# Mutating a minibinder against a YokE-like PH domain

How does a small protein grip a surface that mixes oily side chains, charges and backbone groups? It has to cover the nonpolar parts while giving any buried polar atom a partner to replace water. Here a 68-residue minibinder faces that problem on a YokE-like PH domain-containing protein from an unclassified Ruminococcus.

Target: MNRAYLDSLPEVRNKYGFQLKDDEKVVFTCKLAVFGTSQGAMLGGDNTVFALTNQRIMANNGRGIWCVSISDEDIAGYSLVNKGKFIFKERYALVMLKDLLAYGEDGELTLDGFRFYFSKRNEAAFDAIMQQVMQ

Starting binder: GATRYLIAQAISEELAERVLAILRRKLPGIDVDKRPLPGSSYSLSWSTDSTPEEIERLKDEVTAELLS

Predicted starting complex, target first:
């Protein structure tokens, strides 16, 4: 993954106040329309805030903070997905993980990836960055 | 607890209401919700015990009724 490209991007304001690590900067941030697992279970609605930093992908659904390190060890793949037919068409950014994550009240649920549903403009901006990162 | 799934994204209010009417008739008591999105569009979500196969069949049935 091209971490140097992320480091080269201009910093944007940390509008939603994510806690950052040393040498971490926000390079893109917005609200999501929907936040979900790779299988389509909803993790959050339009109150979900999102940040891409030079180190991580982050989302806060109001009940917790979700983070993925941008590394070959943690990310299995990235794609834009168009699926479904007719009125059931949907479009989202998919980030697949190399390992299962436990979540839920007692850790009884698992997920292997995230769906990020953006507005059209925000999706295009995020995808443009991620296409360079994944080269 | 009931897991909620997104079933339709960014559809018009008119279309969302037609889909809701069909779903509620086919599955009385279905836990389905309509939520607004930016740009005068809506999403639909549900909570259900149905299998993925049953869900896809239901989507096909709704589609067929909308086109009839």
């Amino acid at each position: 993954m091209n971490r140097a490209y992320l480091d080269s991007l201009p910093e944007v304001r940390n509008k939603y106040g994510f806690q950052l690590k040393d040498d971490e900067k926000v390079v893109f941030t917005c609200k999501l329309a929907v936040f979900g697992t790779s299988q389509g279970a909803m993790l959050g609605g339009d109150n979900t805030v999102f940040a891409l930093t030079n180190q991580r992908i982050m989302a806060n659904n109001g009940r917790g903070i979700w983070c993925v390190s941008i590394s070959d060890e943690d990310i299995a793949g990235y794609s834009l997905v168009n699926k479904g037919k007719f009125i059931f068409k949907e479009r989202y950014a998919l980030v697949m993980l190399k390992d299962l994550l436990a979540y839920g009240e007692d850790g009884e649920l698992t997920l292997d990836g995230f769906r990020f549903y953006f507005s059209k403009r925000n999706e295009a901006a995020f995808d443009a960055i991620m296409q360079q990162v994944m080269q | 607890g009931a897991t909620r799934y997104l079933i339709a994204q960014a559809i018009s209010e008119e279309l969302a209401e037609r889909v809701l009417a069909i779903l509620r008739r086919k599955l009385p008591g279905i836990d389905v919700d309509k939520r607004p999105l930016p740009g005068s569009s809506y999403s639909l979500s549900w909570s259900t015990d149905s299998t993925p196969e049953e869900i896809e069949r239901l989507k096909d049935e709704v589609t067929a009724e909308l086109l009839s």

All structures and outcomes here are computed predictions, not bench measurements. Each mutant is built on, and compared with, the best binder so far, called the working design.

## Q9L

Here's what Q9L does: it raises predicted affinity. In the binder's first strand, Q9 rests against target Y117. Leucine keeps that contact and adds target A33, plausibly suiting this nonpolar patch better than an amide does. Binder I7 and L37 also reach target F88 and D46, respectively. The mutation stays.

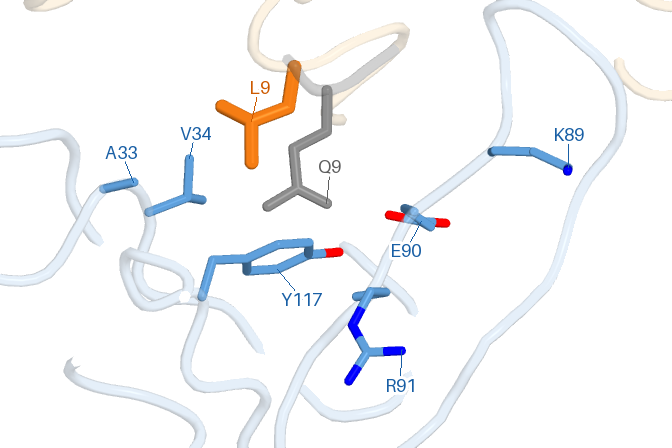
Q9L near target A33, V34 and Y117, with the old side chain gray, the new one orange and target residues blue. Here and below, any dashes link polar atoms that lie close in one sampled model; the discussion ignores those that don't recur across predictions.

## T3A + A10N + T63S

With these in place, the target is predicted to be engaged better. First-strand position 3 now only grazes target A41, loop position 10 still has no steady partner, and position 63 in the second helix stays against target F86. Binder L6 loses target M42. These contacts don't explain the gain, but all three mutations carry forward.

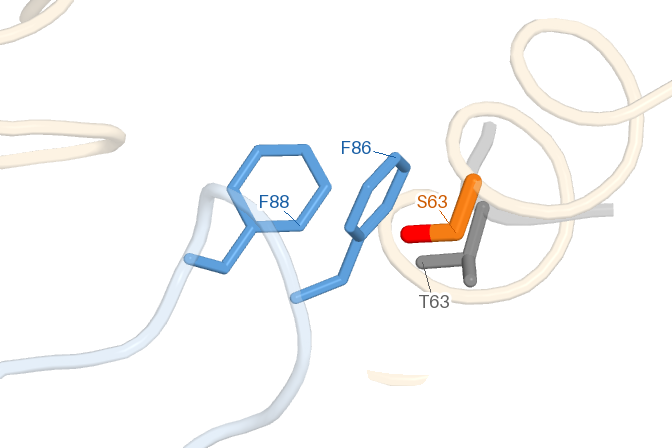
T63S beside target F86 and F88.

## S45Y

So, S45Y versus the working design: the mutant is predicted to bind more weakly. Third-strand S45 just brushes target M42, whereas tyrosine lies against both M42 and V34. The ring's bulk may cost more than the extra contact earns. Serine stays.

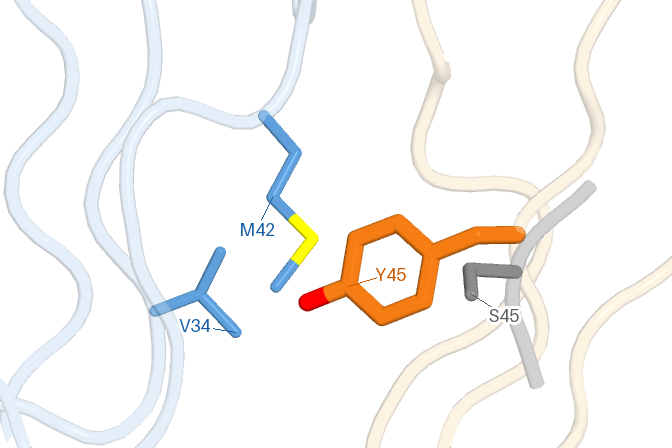
S45Y with target V34 and M42.

## S43T

S43T leaves predicted affinity about unchanged. Neither residue at this third-strand position steadily touches the target. Binder L6 loses target V34 and binder L9 loses target A33, apparently at little cost. The mutation is not kept.

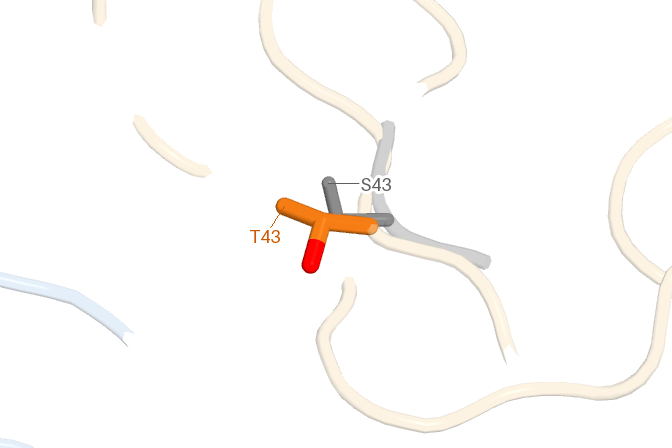
S43T, with no target residue close enough to draw.

## L6M + S43T + S47I

With this trio, modelled engagement is far worse. First-strand M6 keeps leucine's contacts with target V34 and Y117 and adds M42, while third-strand positions 43 and 47 remain without steady partners. Binder L9 and S63 lose target A33 and F86, respectively. Those losses may matter, but no single mutation can be blamed, and the set is dropped.

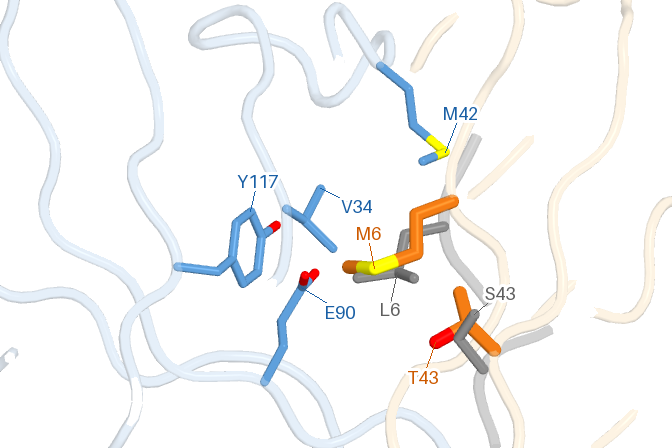
L6M + S43T with target V34, M42, E90 and Y117.

## L66V

Set against the working design, L66V is predicted to bind about the same. Second-helix L66 touches target F86 and I87. The shorter valine reaches only F86, suggesting that the I87 contact is dispensable. Leucine remains.

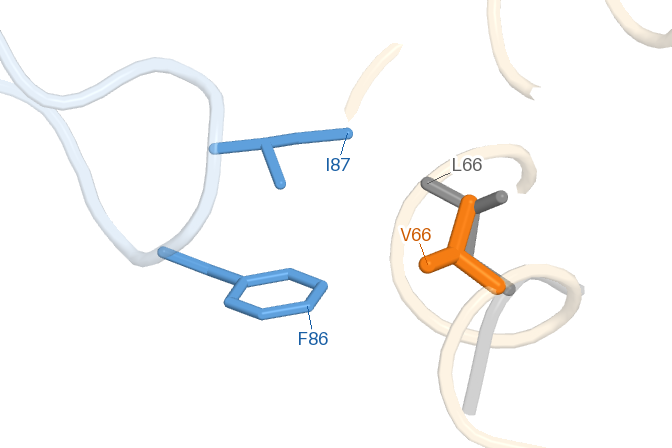
L66V beside target F86 and I87.

## A3T + L9N

Here's what this first-strand pair does: it raises computed affinity, and the binder shifts position. L9 lies against target A33, V34 and Y117; N9 instead pairs its backbone with target I87 and hydrogen-bonds to the backbones of I87 and K89. Where A3 skims target A41, the restored T3 rests on target M42 and takes over binder R4's backbone hydrogen bond to it. R4 now bonds to the backbones of target Q39 and G40, while binder L6 leaves target V34 and Y117.

Hydrogen bonds at both ends of the strand may outweigh the lost nonpolar contacts, though neither mutation is tested alone. Both join the working design.

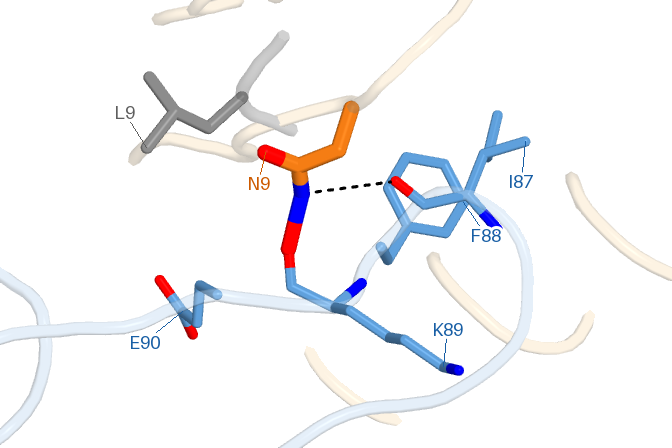
L9N with target I87, F88, K89 and E90, the old binder laid onto the new pose.

## N9D + V19K + S45T

With these three in place, predicted binding is far worse. In the working design, N9 bonds to the target backbone, first-helix V19 lightly touches target I87 and F88, and S45 meets target M42. The mutant cannot be placed reliably, so its contacts offer no explanation. It is discarded.

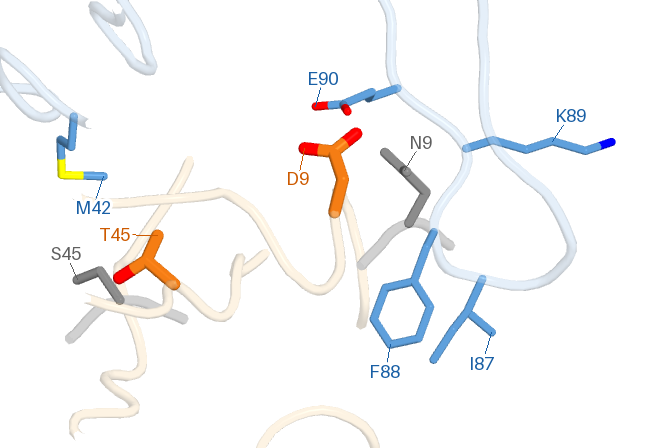
N9D + S45T laid onto the earlier design's pose, near target M42, I87, F88 and K89.

## N9D

So, N9D alone versus the working design: the mutant is predicted to bind tighter. Aspartate keeps the backbone pairing with target I87, gives up asparagine's other hydrogen bonds and settles against target K89, whose positive charge may favor it. Binder I7 gains target E90, binder V19 sits more firmly on target F88, and binder D60 forms a salt bridge with target K85.

N9D is kept. The previous mutant's loss therefore seems to involve V19K, S45T or the combination.

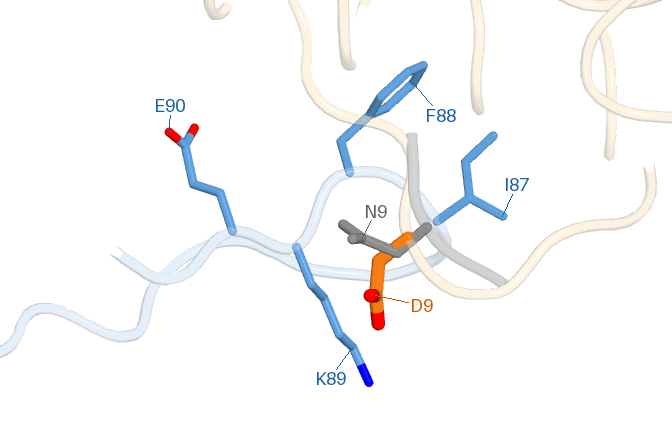
N9D with target I87, F88, K89 and E90.

## L37Q

L37Q sharply lowers predicted affinity. Second-strand L37 covers target A33 and V34, but glutamine hardly reaches A33. The backbone bond to target M42 also slips from binder T3 back to R4. Leucine's nonpolar contact probably helps hold the sheet in position, and it stays.

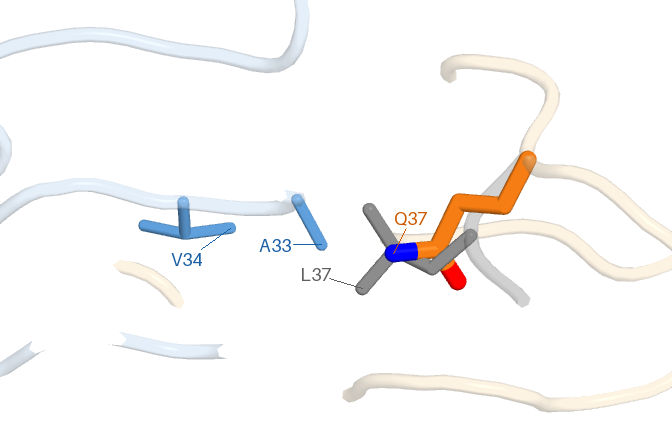
L37Q beside target A33 and V34.

## L6M + A8F + L67H

With this set, the target is engaged far worse in the prediction. Beforehand, first-strand L6 and A8 both touch target F88, and second-helix L67 touches target F86. Crowding from phenylalanine or polarity from histidine could be responsible, but the mutant has no trustworthy pose to check. None is retained.

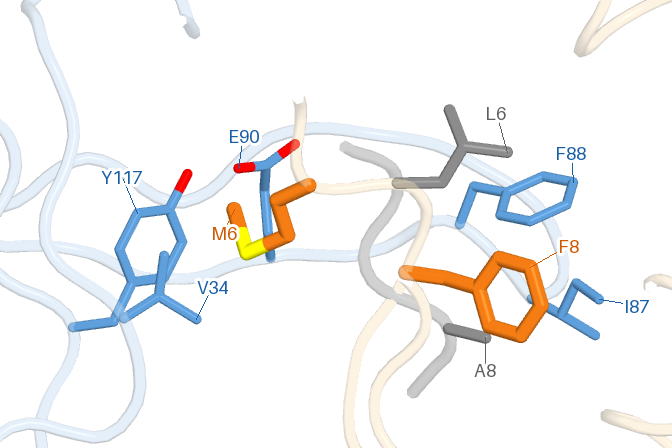
A8F + L6M laid onto the earlier design's pose, near target V34, I87, F88, E90 and Y117.

## L66I

Compared with the working design, L66I is expected to bind about equally well. Isoleucine meets target F86 as leucine does, and binder R4 picks up target A41. As with valine earlier, the position seems tolerant of another branched nonpolar side chain. The working design is unchanged.

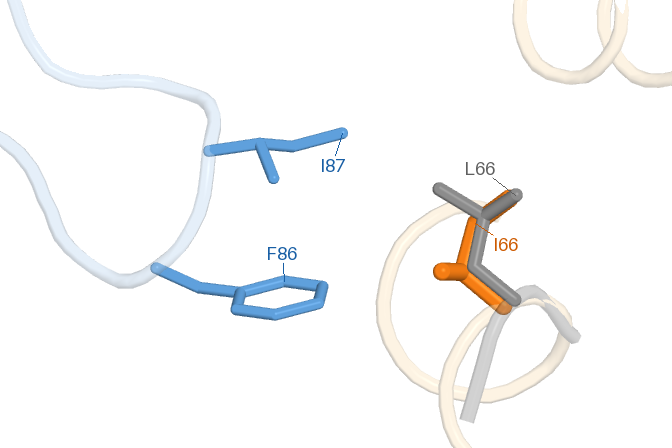
L66I beside target F86 and I87.

## L67F

Here's what L67F does: it greatly lowers modelled affinity. Phenylalanine still touches target F86, but the binder shifts. Its T3 loses target M42, and its R4 trades the bond to target Q39 for one to M42. The larger ring may move the helix enough to disturb the strand's alignment. Leucine is retained.

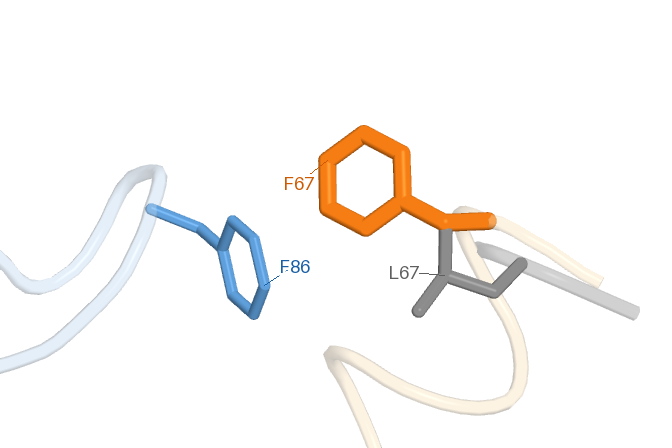
L67F beside target F86.

## K59I + D60T + L66V

With these second-helix mutations, predicted engagement is far worse. In the working design, K59 lies along target F88 and forms a salt bridge with E90, D60 pairs with target K85, and L66 touches target F86. No dependable pose emerges for the mutant. Since L66V is tolerated in an earlier design, losing the charges is the likelier cause, though this is not isolated. The set is dropped.

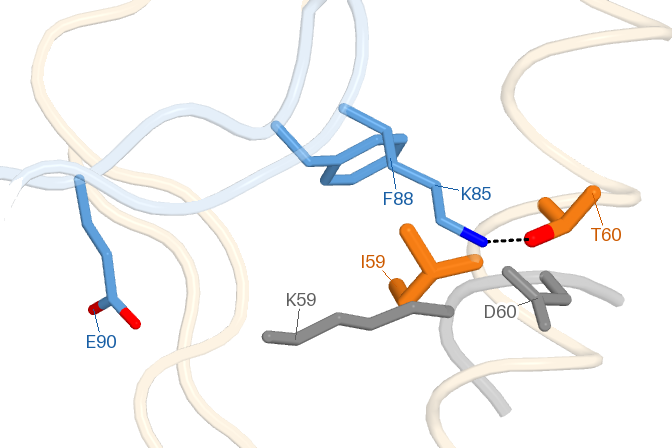
K59I + D60T with target K85, F88 and E90.

## V62N

So, V62N versus the working design: the mutant is predicted to bind far more weakly. Second-helix V62 sits against target F88, and with asparagine the binder's placement becomes uncertain. A polar amide is probably a poor substitute beside that ring. Valine stays.

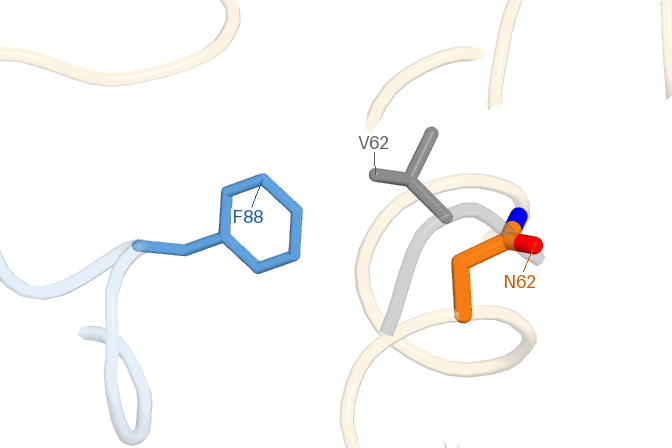
V62N beside target F88.

## A2I + R4Y + L66M

This combination lowers predicted affinity steeply. First-strand I2 makes fuller contact with target A41 than alanine does, and M66 keeps target F86. Binder Y4 lies against target G40 and A41 but lacks arginine's hydrogen bonds to the Q39 and G40 backbones. That loss is a plausible cause, although the mutations are not separated. None is kept.

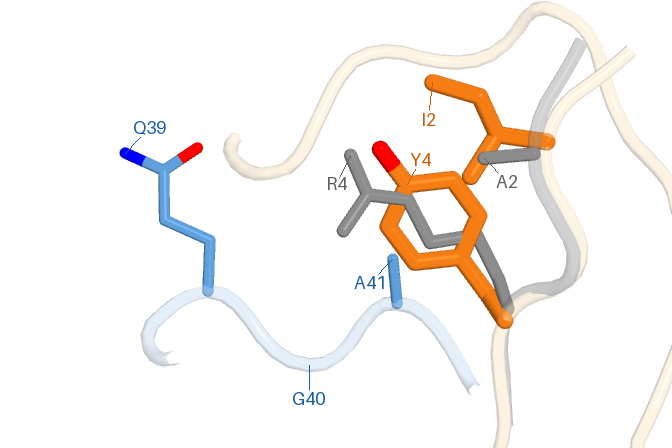
R4Y + A2I with target Q39, G40 and A41.

## The resulting design: Q9D + A10N + T63S

The best design overall is the one produced by N9D alone, and it is predicted to bind far better than the start. Position 3 is back to threonine, and position 9 reaches aspartate by way of leucine and asparagine.

Final binder: GATRYLIADNISEELAERVLAILRRKLPGIDVDKRPLPGSSYSLSWSTDSTPEEIERLKDEVSAELLS

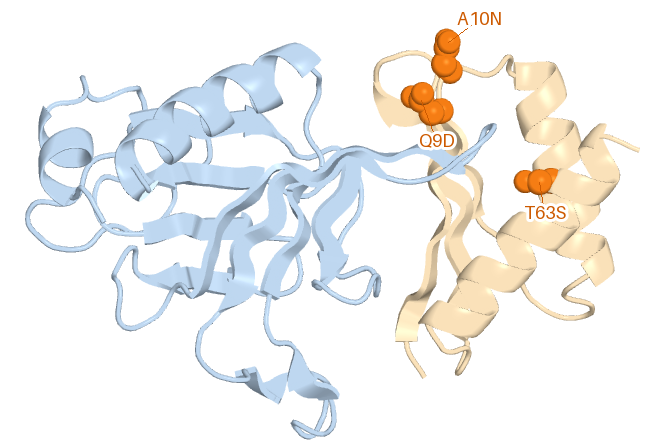
The final complex, with the target pale blue, the binder pale orange and side chains that differ from the start as orange spheres.

## What this target wants

The predictions favor a first strand hydrogen-bonded to the target backbone at both ends: binder T3 to M42, R4 to Q39 and G40, and D9 to I87, with its acidic side chain near target K89. Between them, binder Y5, never mutated here, covers target V34 and M42 and hydrogen-bonds to Y117.

They also favor aliphatic side chains on the nonpolar patches: binder L37 on target A33 and V34, V62 on target F88, and L66 and L67 on target F86, with some freedom at 66. Binder K59 and D60 supply charges that complement target E90 and K85 and appear worth keeping.

They disfavor polar amides at binder positions 37 and 62, the aromatic replacements tried at 45 and 67, and combinations that remove R4's hydrogen bonds or the helix's salt bridges.